User: A loop lysine, met by tyrosines from both antibody chains, stands out at this site on an RNase H type-1 domain-containing protein from Araneidae.

Target: MEIYTDGSAMDGRYGSGLVVLYYGQKIHSEMRRLEDYASVYQAELVAIHMALTWSLSLKEVTSINLYSDSRSALQALADPSNTSELVLEVKRIRELEIARRLVFLHWVKAHVGYLGNELADESAKEATKLNNVGGTWKKPRSRISKT

Starting antibody Fv: VH: QVQLQESGPGLVAPSQSLSITCTVSGFSLTYHTVNWVRQPPGKGLEWLGMIYASGSTSYNSALKSRLSISKDNSKSQVFLKMNSLHTDDTARYYCARIEYNTIDYWGQGTTVTVSS VL: DIVLTQSPASLSASVGETVTITCRASGNIINLLAWYQQKQGKSPQLLVYYANRLADGVPSRFSGSGSGTQYSLKINSLQPDDFGSYYCQHTIDTYTFGGGTKLEIK

A model of the two together, with the target as the first chain:
């Protein structure tokens, strides 16, 4: 089970996308437009959050491989001192997944022909064209502490 | 215990819009996908679309231009809107939870009749 | 979109018989197929997921099988409570249903 995630910005709009490949076949995709005050970094993290949340619904899958071309998003998730609200929420979902199955996060180089990454990039760009903003992650952007 | 309950208008005129509310309990819309399925009288099941935990949506391609699904996580409510109704849209409408990529809990459904 | 074709559309059988219902996909669905039972006047209920896994509480006389584009639901030793309608569904991108099979008592 391979999941590719990407965040994109086009014309001041931000989008998150993901594509799931199973035995090389696309079985799932999602896209979500973010608020216009978001960032590509946030769009990348939201895409990872969407992917891990979706994979909670899987039965009898023993491992998942999640691919991102965002080194900064993956580094934020690996940093135990990062306490931003969005990063903490992604970490929390990852902990729920690790209790169920093996979870591998991989960095991939953008634009080098990985089909799943190209599909995820396309999904994220298409998300920027949606009429409606899906959901809110305003609290992570505002850096308001939860303590 | 998981529950879903649909609330709709009952009778709607052609060309108008349909709005149905699904109220859920026993689970969180933050972590679960909810979908909509309809069944015309004496006919089979037709998947309409769904809203993922993330808030993204997916629709039946034949109906996509007329459908909108949204939710309010804090109120535990999912909303279905369908525009430009025809008499063929007469059906029982279900909201249902997705778990493990299947539909594990169904609402009782609400009947919507599209008639003059 | 992948289309599911169920056959037969209707079936008559006696209690104690074994029946098989088929579901054909227009493209490979890699075992991402579910079966549902709907009794008259009731909401559908999940029987089988991932082509061959029984949902909790489903009797072992139900079994799912198949791969690729061809899938089947088998019901051994039919009971009076098994009569109703049966639907297959794939879960690739969209959650498309088959046309249904009505199982009636002979």
């Amino acid at each position: 089970m391979e999941i590719y995630t990407d965040g994109s910005a086009m014309d001041g709009r931000y989008g998150s996308g993901l594509v799931v490949l199973y035995y090389g076949q696309k079985i799932h995709s999602e896209m979500r437009r973010l608020e216009d005050y978001a960032s590509v970094y946030q769009a990348e993290l939201v895409a990872i959050h969407m992917a891990l949340t979706w994979s909670l619904s899987l039965k009898e899958v023993t491992s998942i491989n999640l691919y991102s071309d965002s080194r900064s998003a993956l580094q934020a998730l690996a940093d135990p001192s990062n306490t931003s609200e969005l990063v903490l929420e992604v970490k929390r979902i990852r902990e729920l997944e690790i209790a169920r199955r093996l979870v591998f996060l991989h960095w991939v180089k953008a634009h080098v022909g990985y089909l799943g990454n190209e599909l995820a990039d396309e999904s994220a760009k298409e998300a920027t064209k949606l009429n409606n903003v899906g959901g809110t992650w305003k609290k992570p952007r505002s850096r308001i502490s939860k303590t | 215990q998981v529950q879903l309950q649909e609330s709709g208008p009952g009778l709607v005129a052609p060309s108008q819009s349909l709005s149905i509310t699904c109220t859920v309990s026993g689970f969180s819309l933050t972590y679960h996908t909810v979908n909509w399925v309809r069944q015309p009288p004496g006919k089979g099941l037709e998947w309409l679309g769904m809203i993922y935990a993330s808030g993204s949506t997916s629709y039946n391609s034949a109906l996509k231009s007329r459908l909108s699904i949204s939710k309010d996580n804090s109120k535990s409510q999912v909303f279905l809107k369908m525009n430009s109704l025809h008499t063929d849209d007469t059906a029982r409408y279900y909201c249902a939870r997705i778990e493990y990529n299947t539909i594990d809990y169904w609402g009782q459904g609400t009947t919507v009749t599209v008639s003059s | 979109d992948i289309v599911l074709t169920q056959s037969p559309a209707s079936l008559s059988a006696s209690v104690g018989e074994t029946v098989t219902i088929t579901c054909r996909a227009s493209g490979n669905i890699i075992n991402l197929l579910a079966w549902y039972q709907q009794k008259q006047g009731k909401s559908p209920q999940l029987l089988v997921y991932y082509a061959n896994r029984l949902a909790d509480g489903v009797p072992s006389r139900f079994s799912g099988s198949g791969s690729g584009t061809q899938y089947s639901l088998k019901i051994n030793s039919l009971q009076p409570d098994d009569f109703g309608s049966y639907y297959c569904q794939h879960t690739i991108d969209t959650y498309t249903f088959g046309g249904g099979t009505k199982l009636e008592i002979k």

How do they fit together?

Reply: The structures are computed, and every effect on binding is a judgment drawn from a model's rating of the interface, not a measurement. Numbering runs sequentially along each chain. That lysine, target Lys59, meets heavy-chain Tyr100 and light-chain Tyr49 and Tyr50. CDR-H2 lies against target His28 and Glu30, while the light chain covers Ile27 on the same strand.

User: What does the first trial give, with lysine in place of heavy-chain Tyr100?

Reply: Computed binding goes down sharply. This CDR-H3 tyrosine makes a backbone hydrogen bond with target Ser57 and rests against Ser57, Leu58 and Lys59. The variant has no reliable pose, so repulsion from Lys59 is only a possible cause.

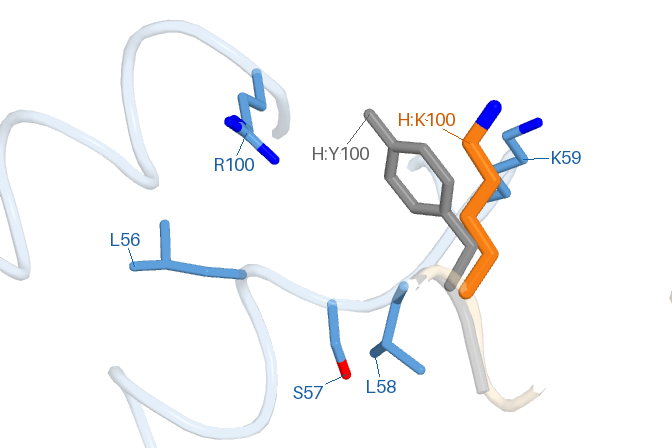
Lysine (orange) in place of heavy-chain Tyr100 (gray), overlaid on the earlier pose, with target Ser57, Leu58 and Lys59 in blue. Only one of the repeated predictions is pictured each time, with dashes for its possible hydrogen bonds; the text counts only contacts that most of the models share.

User: And arginine in place of heavy-chain Tyr31, asparagine in place of heavy-chain Ser56 and isoleucine in place of light-chain Arg53?

Reply: The trio is predicted to bind far worse. Tyr31 and Ser56 hydrogen-bond to target Arg92 and Glu30 respectively, and Arg53 forms a salt bridge with target Glu60. The variant cannot be placed with confidence, and no single change can be blamed.

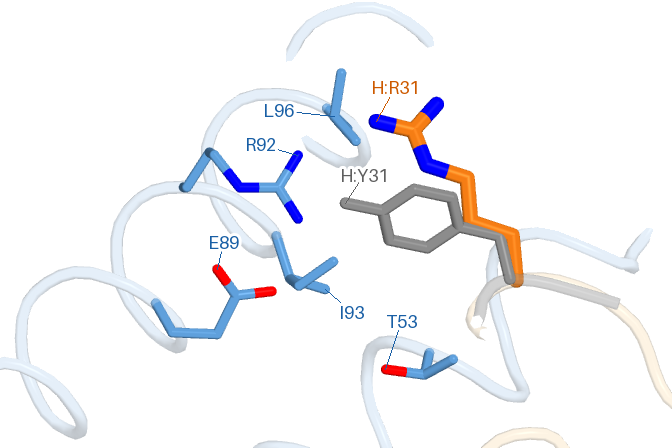
Arginine in place of heavy-chain Tyr31, overlaid on the earlier pose, with target Arg92 and Ile93.

User: Methionine in place of heavy-chain Tyr100?

Reply: Predicted binding is reduced. Methionine keeps the backbone bond and still touches target Lys59, but no longer lies against Ser57 or Leu58. Light-chain Tyr49 also loses Lys59. A flexible chain may cover this loop less well than a ring.

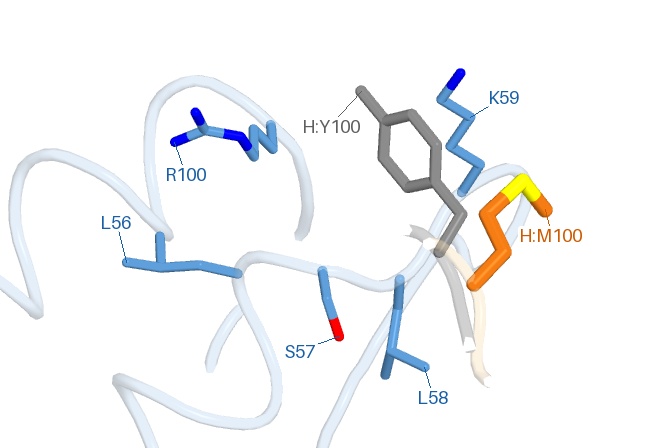
Methionine in place of heavy-chain Tyr100, with target Ser57, Leu58 and Lys59.

User: Histidine in place of heavy-chain Asn101?

Reply: It comes out far behind in the prediction. Asparagine only grazes target Trp54, Ser57 and Leu58, and histidine yields no dependable pose. Its rigid ring may fit poorly here.

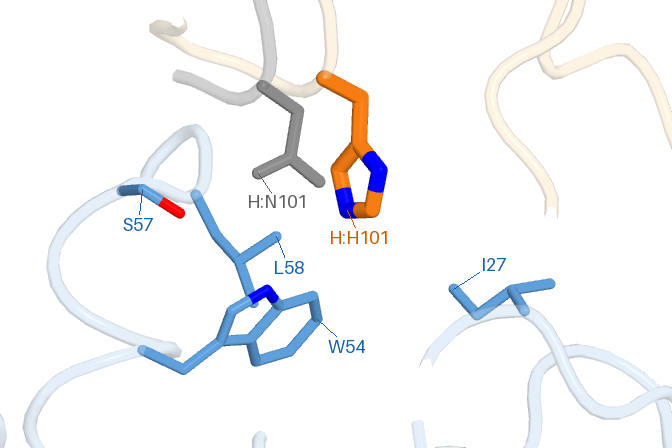
Histidine in place of heavy-chain Asn101, with target Trp54, Ser57 and Leu58.

User: Histidine in place of heavy-chain Tyr52?

Reply: Computed binding goes up, making this the running best. Histidine stays against target His28 and Glu30, without tyrosine's hydrogen bond to His28. Heavy-chain Ser56 trades its bond to Glu30 for one to the target Met31 backbone. The smaller ring may let CDR-H2 settle differently, though other contacts are lost too.

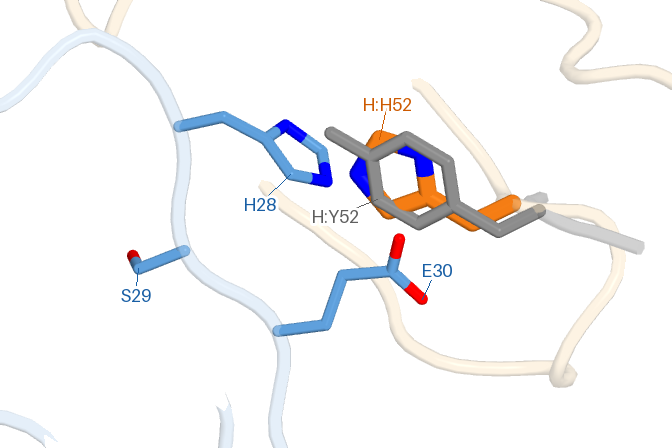
Histidine in place of heavy-chain Tyr52, with target His28 and Glu30.

User: Arginine in place of heavy-chain Tyr100?

Reply: This is predicted to be very damaging. Arginine retains the backbone bond and contact with target Ser57 and Leu58 but leaves Lys59, which also loses its hydrogen bond to light-chain Tyr49. Like charges may be responsible.

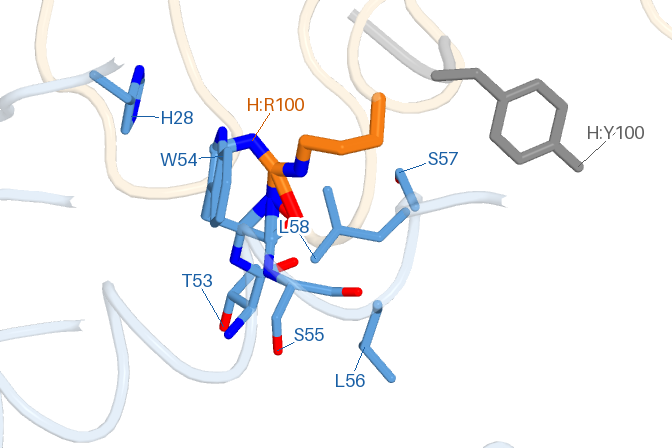
Arginine in place of heavy-chain Tyr100, with target Trp54, Ser57 and Leu58.

User: Asparagine in place of heavy-chain Ser54?

Reply: Predicted binding falls steeply. Serine hydrogen-bonds to target Glu30 and sits against Met50. The variant has no convincing pose, perhaps because space there is tight.

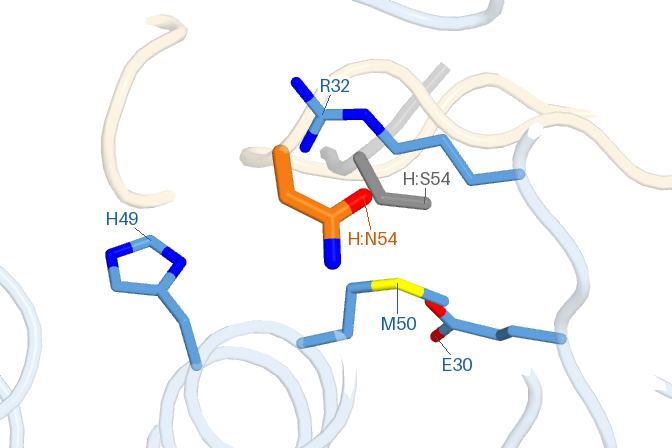
Asparagine in place of heavy-chain Ser54, with target Glu30 and Met50.

User: In the light chain, what about glutamate in place of Leu32, valine in place of Tyr50 and valine in place of Thr91?

Reply: Together they are predicted to bind much worse. Leu32 lies against target Tyr22 and Ile27, Tyr50 meets target Lys59, and Thr91 skims Ile27. No trustworthy pose emerges. A charge on that hydrophobic patch is plausibly costly, but the trial does not isolate it.

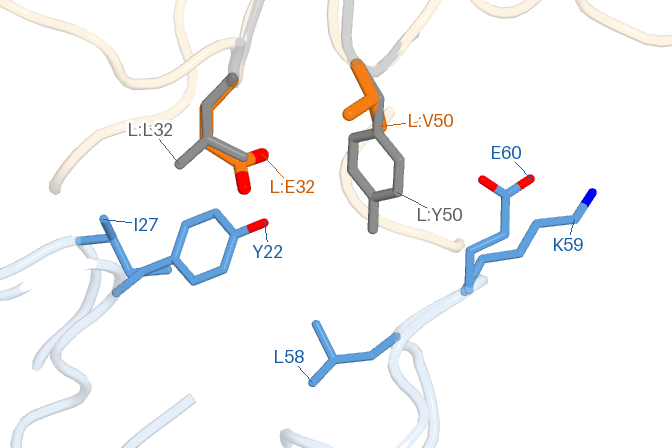
Glutamate and valine in place of light-chain Leu32 and Tyr50, overlaid on the earlier pose, with target Tyr22, Ile27 and Lys59.

User: Glutamine in place of heavy-chain Asn101?

Reply: Predicted binding is improved, and Gln101 joins His52 in the running best. Where asparagine merely brushes target Trp54 and Leu58, glutamine rests against Leu58. Its extra methylene probably supplies reach without histidine's stiff ring.

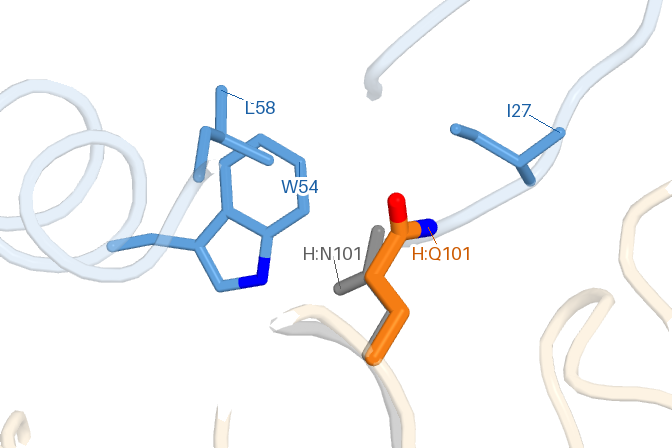
Glutamine in place of heavy-chain Asn101, with target Trp54 and Leu58.

User: On that background, lysine in place of heavy-chain Tyr100?

Reply: Computed binding goes down. The backbone bond survives, but packing against target Ser57 and Leu58 does not. The new positive charge sits close to target Lys59, which likely repels it.

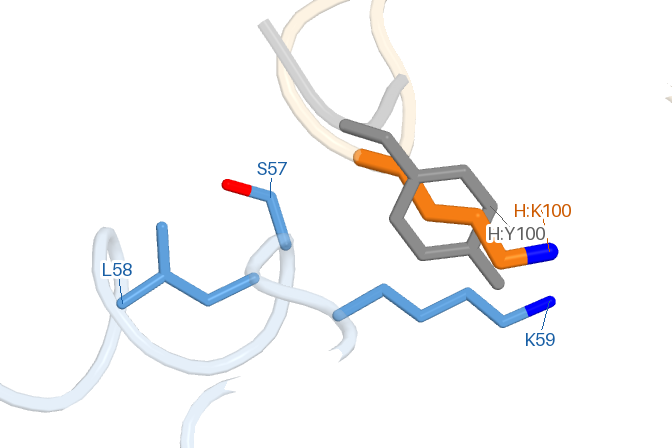
Lysine in place of heavy-chain Tyr100, with target Ser57, Leu58 and Lys59.

User: Glutamate in place of heavy-chain Ile51?

Reply: The change is predicted to be damaging. Neither residue steadily touches the target, yet heavy-chain His52 loses target His28, and heavy-chain Ser56 switches its hydrogen bond from target Met31 back to Glu30. That suggests an indirect effect on the shape of CDR-H2.

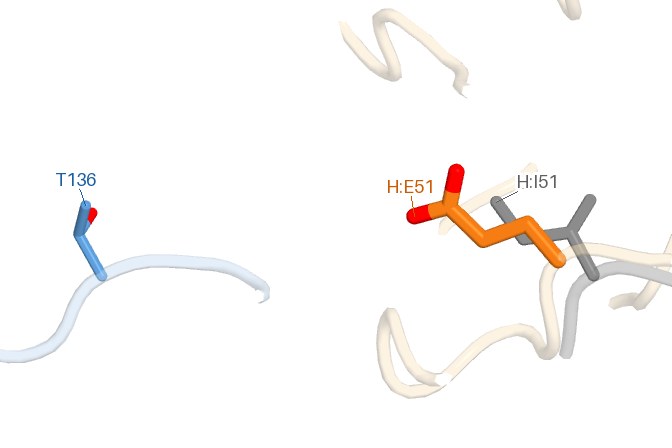
Glutamate in place of heavy-chain Ile51, with target Thr136.

User: How about phenylalanine in place of heavy-chain Tyr31, arginine in place of light-chain Asn28 and aspartate in place of light-chain Tyr49?

Reply: This set comes out behind in the prediction. Phenylalanine touches target Leu56 but, lacking a hydroxyl, loses the hydrogen bond to Arg92. Arginine preserves the backbone bond to target Gln25, while aspartate gives up tyrosine's hold on Lys59. Either loss could matter.

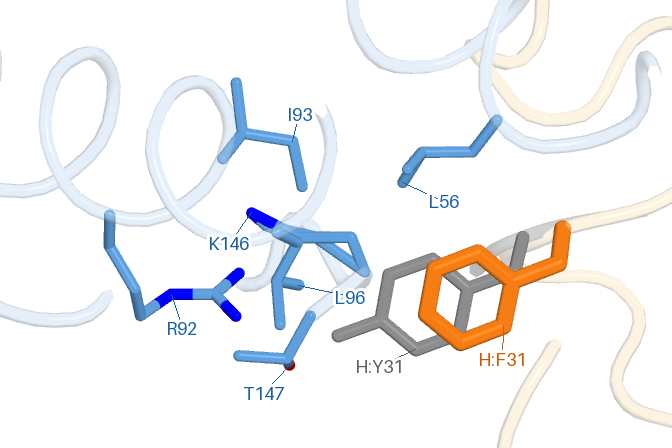
Phenylalanine in place of heavy-chain Tyr31, with target Leu56 and Arg92.

User: In the heavy chain, threonine in place of Ile98, arginine in place of Tyr100 and serine in place of Thr102?

Reply: The combination is predicted to bind better, and all three enter the running best. Positions 98 and 102 make no lasting target contact before or after. Arginine keeps the backbone bond to target Ser57, lies along Lys59 and Glu60, and takes over the Glu60 salt bridge from light-chain Arg53. Heavy-chain Glu99 gains a salt bridge with Lys59. Since arginine alone fares badly on an earlier background, its new neighbours, Gln101 included, may help align these charges.

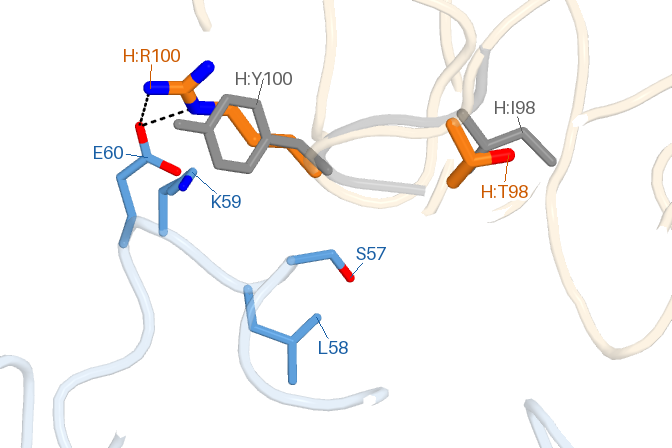
Arginine and threonine in place of heavy-chain Tyr100 and Ile98, with target Ser57, Lys59 and Glu60.

User: Phenylalanine in place of light-chain Leu32?

Reply: Predicted binding is reduced. Both side chains contact target Tyr22 and Ile27, but heavy-chain Glu99 and Arg100 lose their packing against target Lys59 and Glu60 respectively. The extra bulk may nudge CDR-H3 aside.

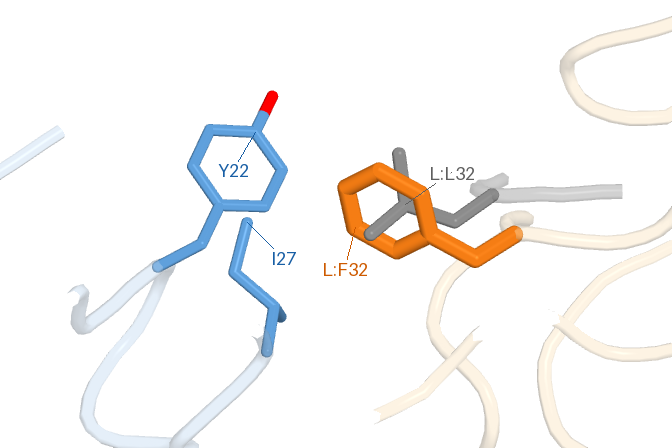
Phenylalanine in place of light-chain Leu32, with target Tyr22 and Ile27.

User: Alanine in place of heavy-chain Ser56?

Reply: Computed binding drops. Alanine still touches target Glu30 but has no hydroxyl to bond with the Met31 backbone, a likely reason for the decline.

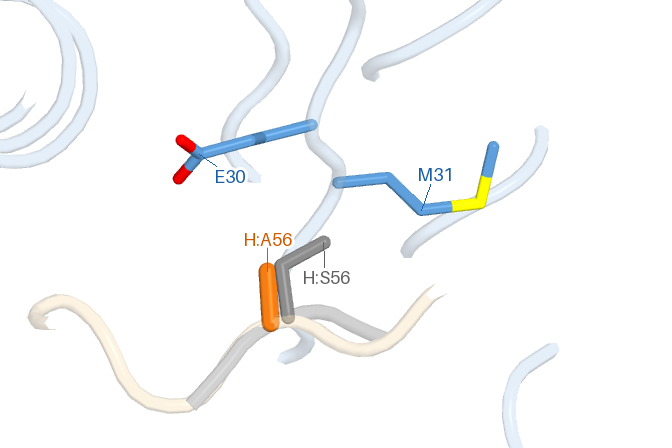
Alanine in place of heavy-chain Ser56, with target Glu30 and Met31.

User: And threonine in place of heavy-chain Ser54, isoleucine in place of light-chain Tyr50 and valine in place of light-chain Ile92?

Reply: They come out far behind in the prediction. Threonine keeps serine's contacts and adds target Arg32 and Thr53. Valine adds target Gln25 to Ile27, and position 50 only grazes the target either way. However, heavy-chain Ser56 loses its bond to target Met31, and CDR-H3 loses some packing against Lys59 and Glu60. These mixed shifts do not explain so large a fall.

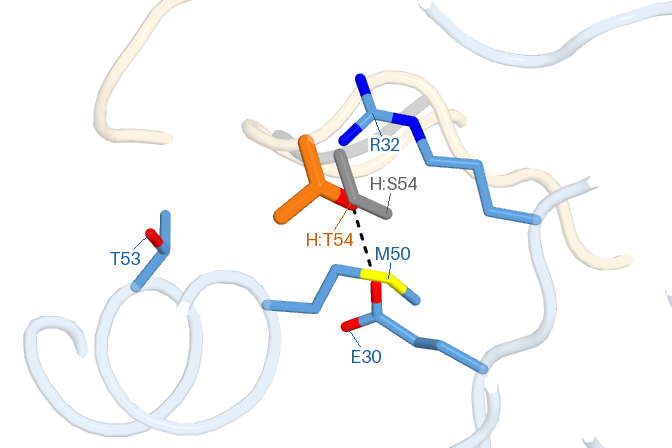
Threonine in place of heavy-chain Ser54, with target Glu30, Arg32, Met50 and Thr53.

User: Which design is best overall?

Reply: It is this one: VH: QVQLQESGPGLVAPSQSLSITCTVSGFSLTYHTVNWVRQPPGKGLEWLGMIHASGSTSYNSALKSRLSISKDNSKSQVFLKMNSLHTDDTARYYCARTERQSIDYWGQGTTVTVSS VL: DIVLTQSPASLSASVGETVTITCRASGNIINLLAWYQQKQGKSPQLLVYYANRLADGVPSRFSGSGSGTQYSLKINSLQPDDFGSYYCQHTIDTYTFGGGTKLEIK

It carries heavy-chain His52, Thr98, Arg100, Gln101 and Ser102, with the light chain unchanged. It is predicted to bind far better than the start, with a confidently modelled interface.

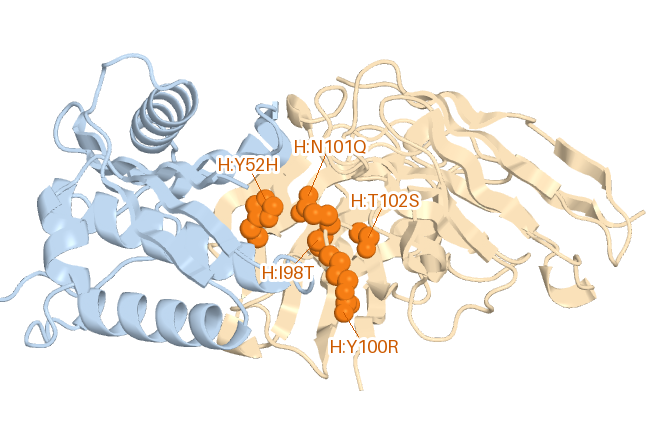
The final complex, with the target pale blue, the binder pale orange and the changed side chains as orange spheres.

User: What does this target want from a binder?

Reply: Along the target strand from His28 to Met31, the predictions favor compact polar side chains: heavy-chain His52, with Ser54 and Ser56 supplying hydrogen bonds. Target Tyr22 and Ile27 suit the aliphatic cover of light-chain Ile30, Leu32 and Ile92, beside a backbone bond from light-chain Asp93. Heavy-chain Tyr31 offers a hydroxyl to target Arg92.

From target Ser57 to Glu60, they favor a backbone bond from heavy-chain position 100, glutamine at 101 reaching Leu58, and paired charges: heavy-chain Glu99 with target Lys59, and heavy-chain Arg100 with target Glu60, which light-chain Tyr49 also meets. That arginine is favored only alongside heavy-chain Thr98, Gln101 and Ser102; otherwise tyrosine beats every replacement tried.

The predictions argue against an unpaired positive charge near target Lys59, a larger residue at heavy-chain 54, histidine at heavy-chain 101, phenylalanine at light-chain 32, losing the hydroxyl at heavy-chain 56, and glutamate at heavy-chain 51, even though that position has no steady contact with the target.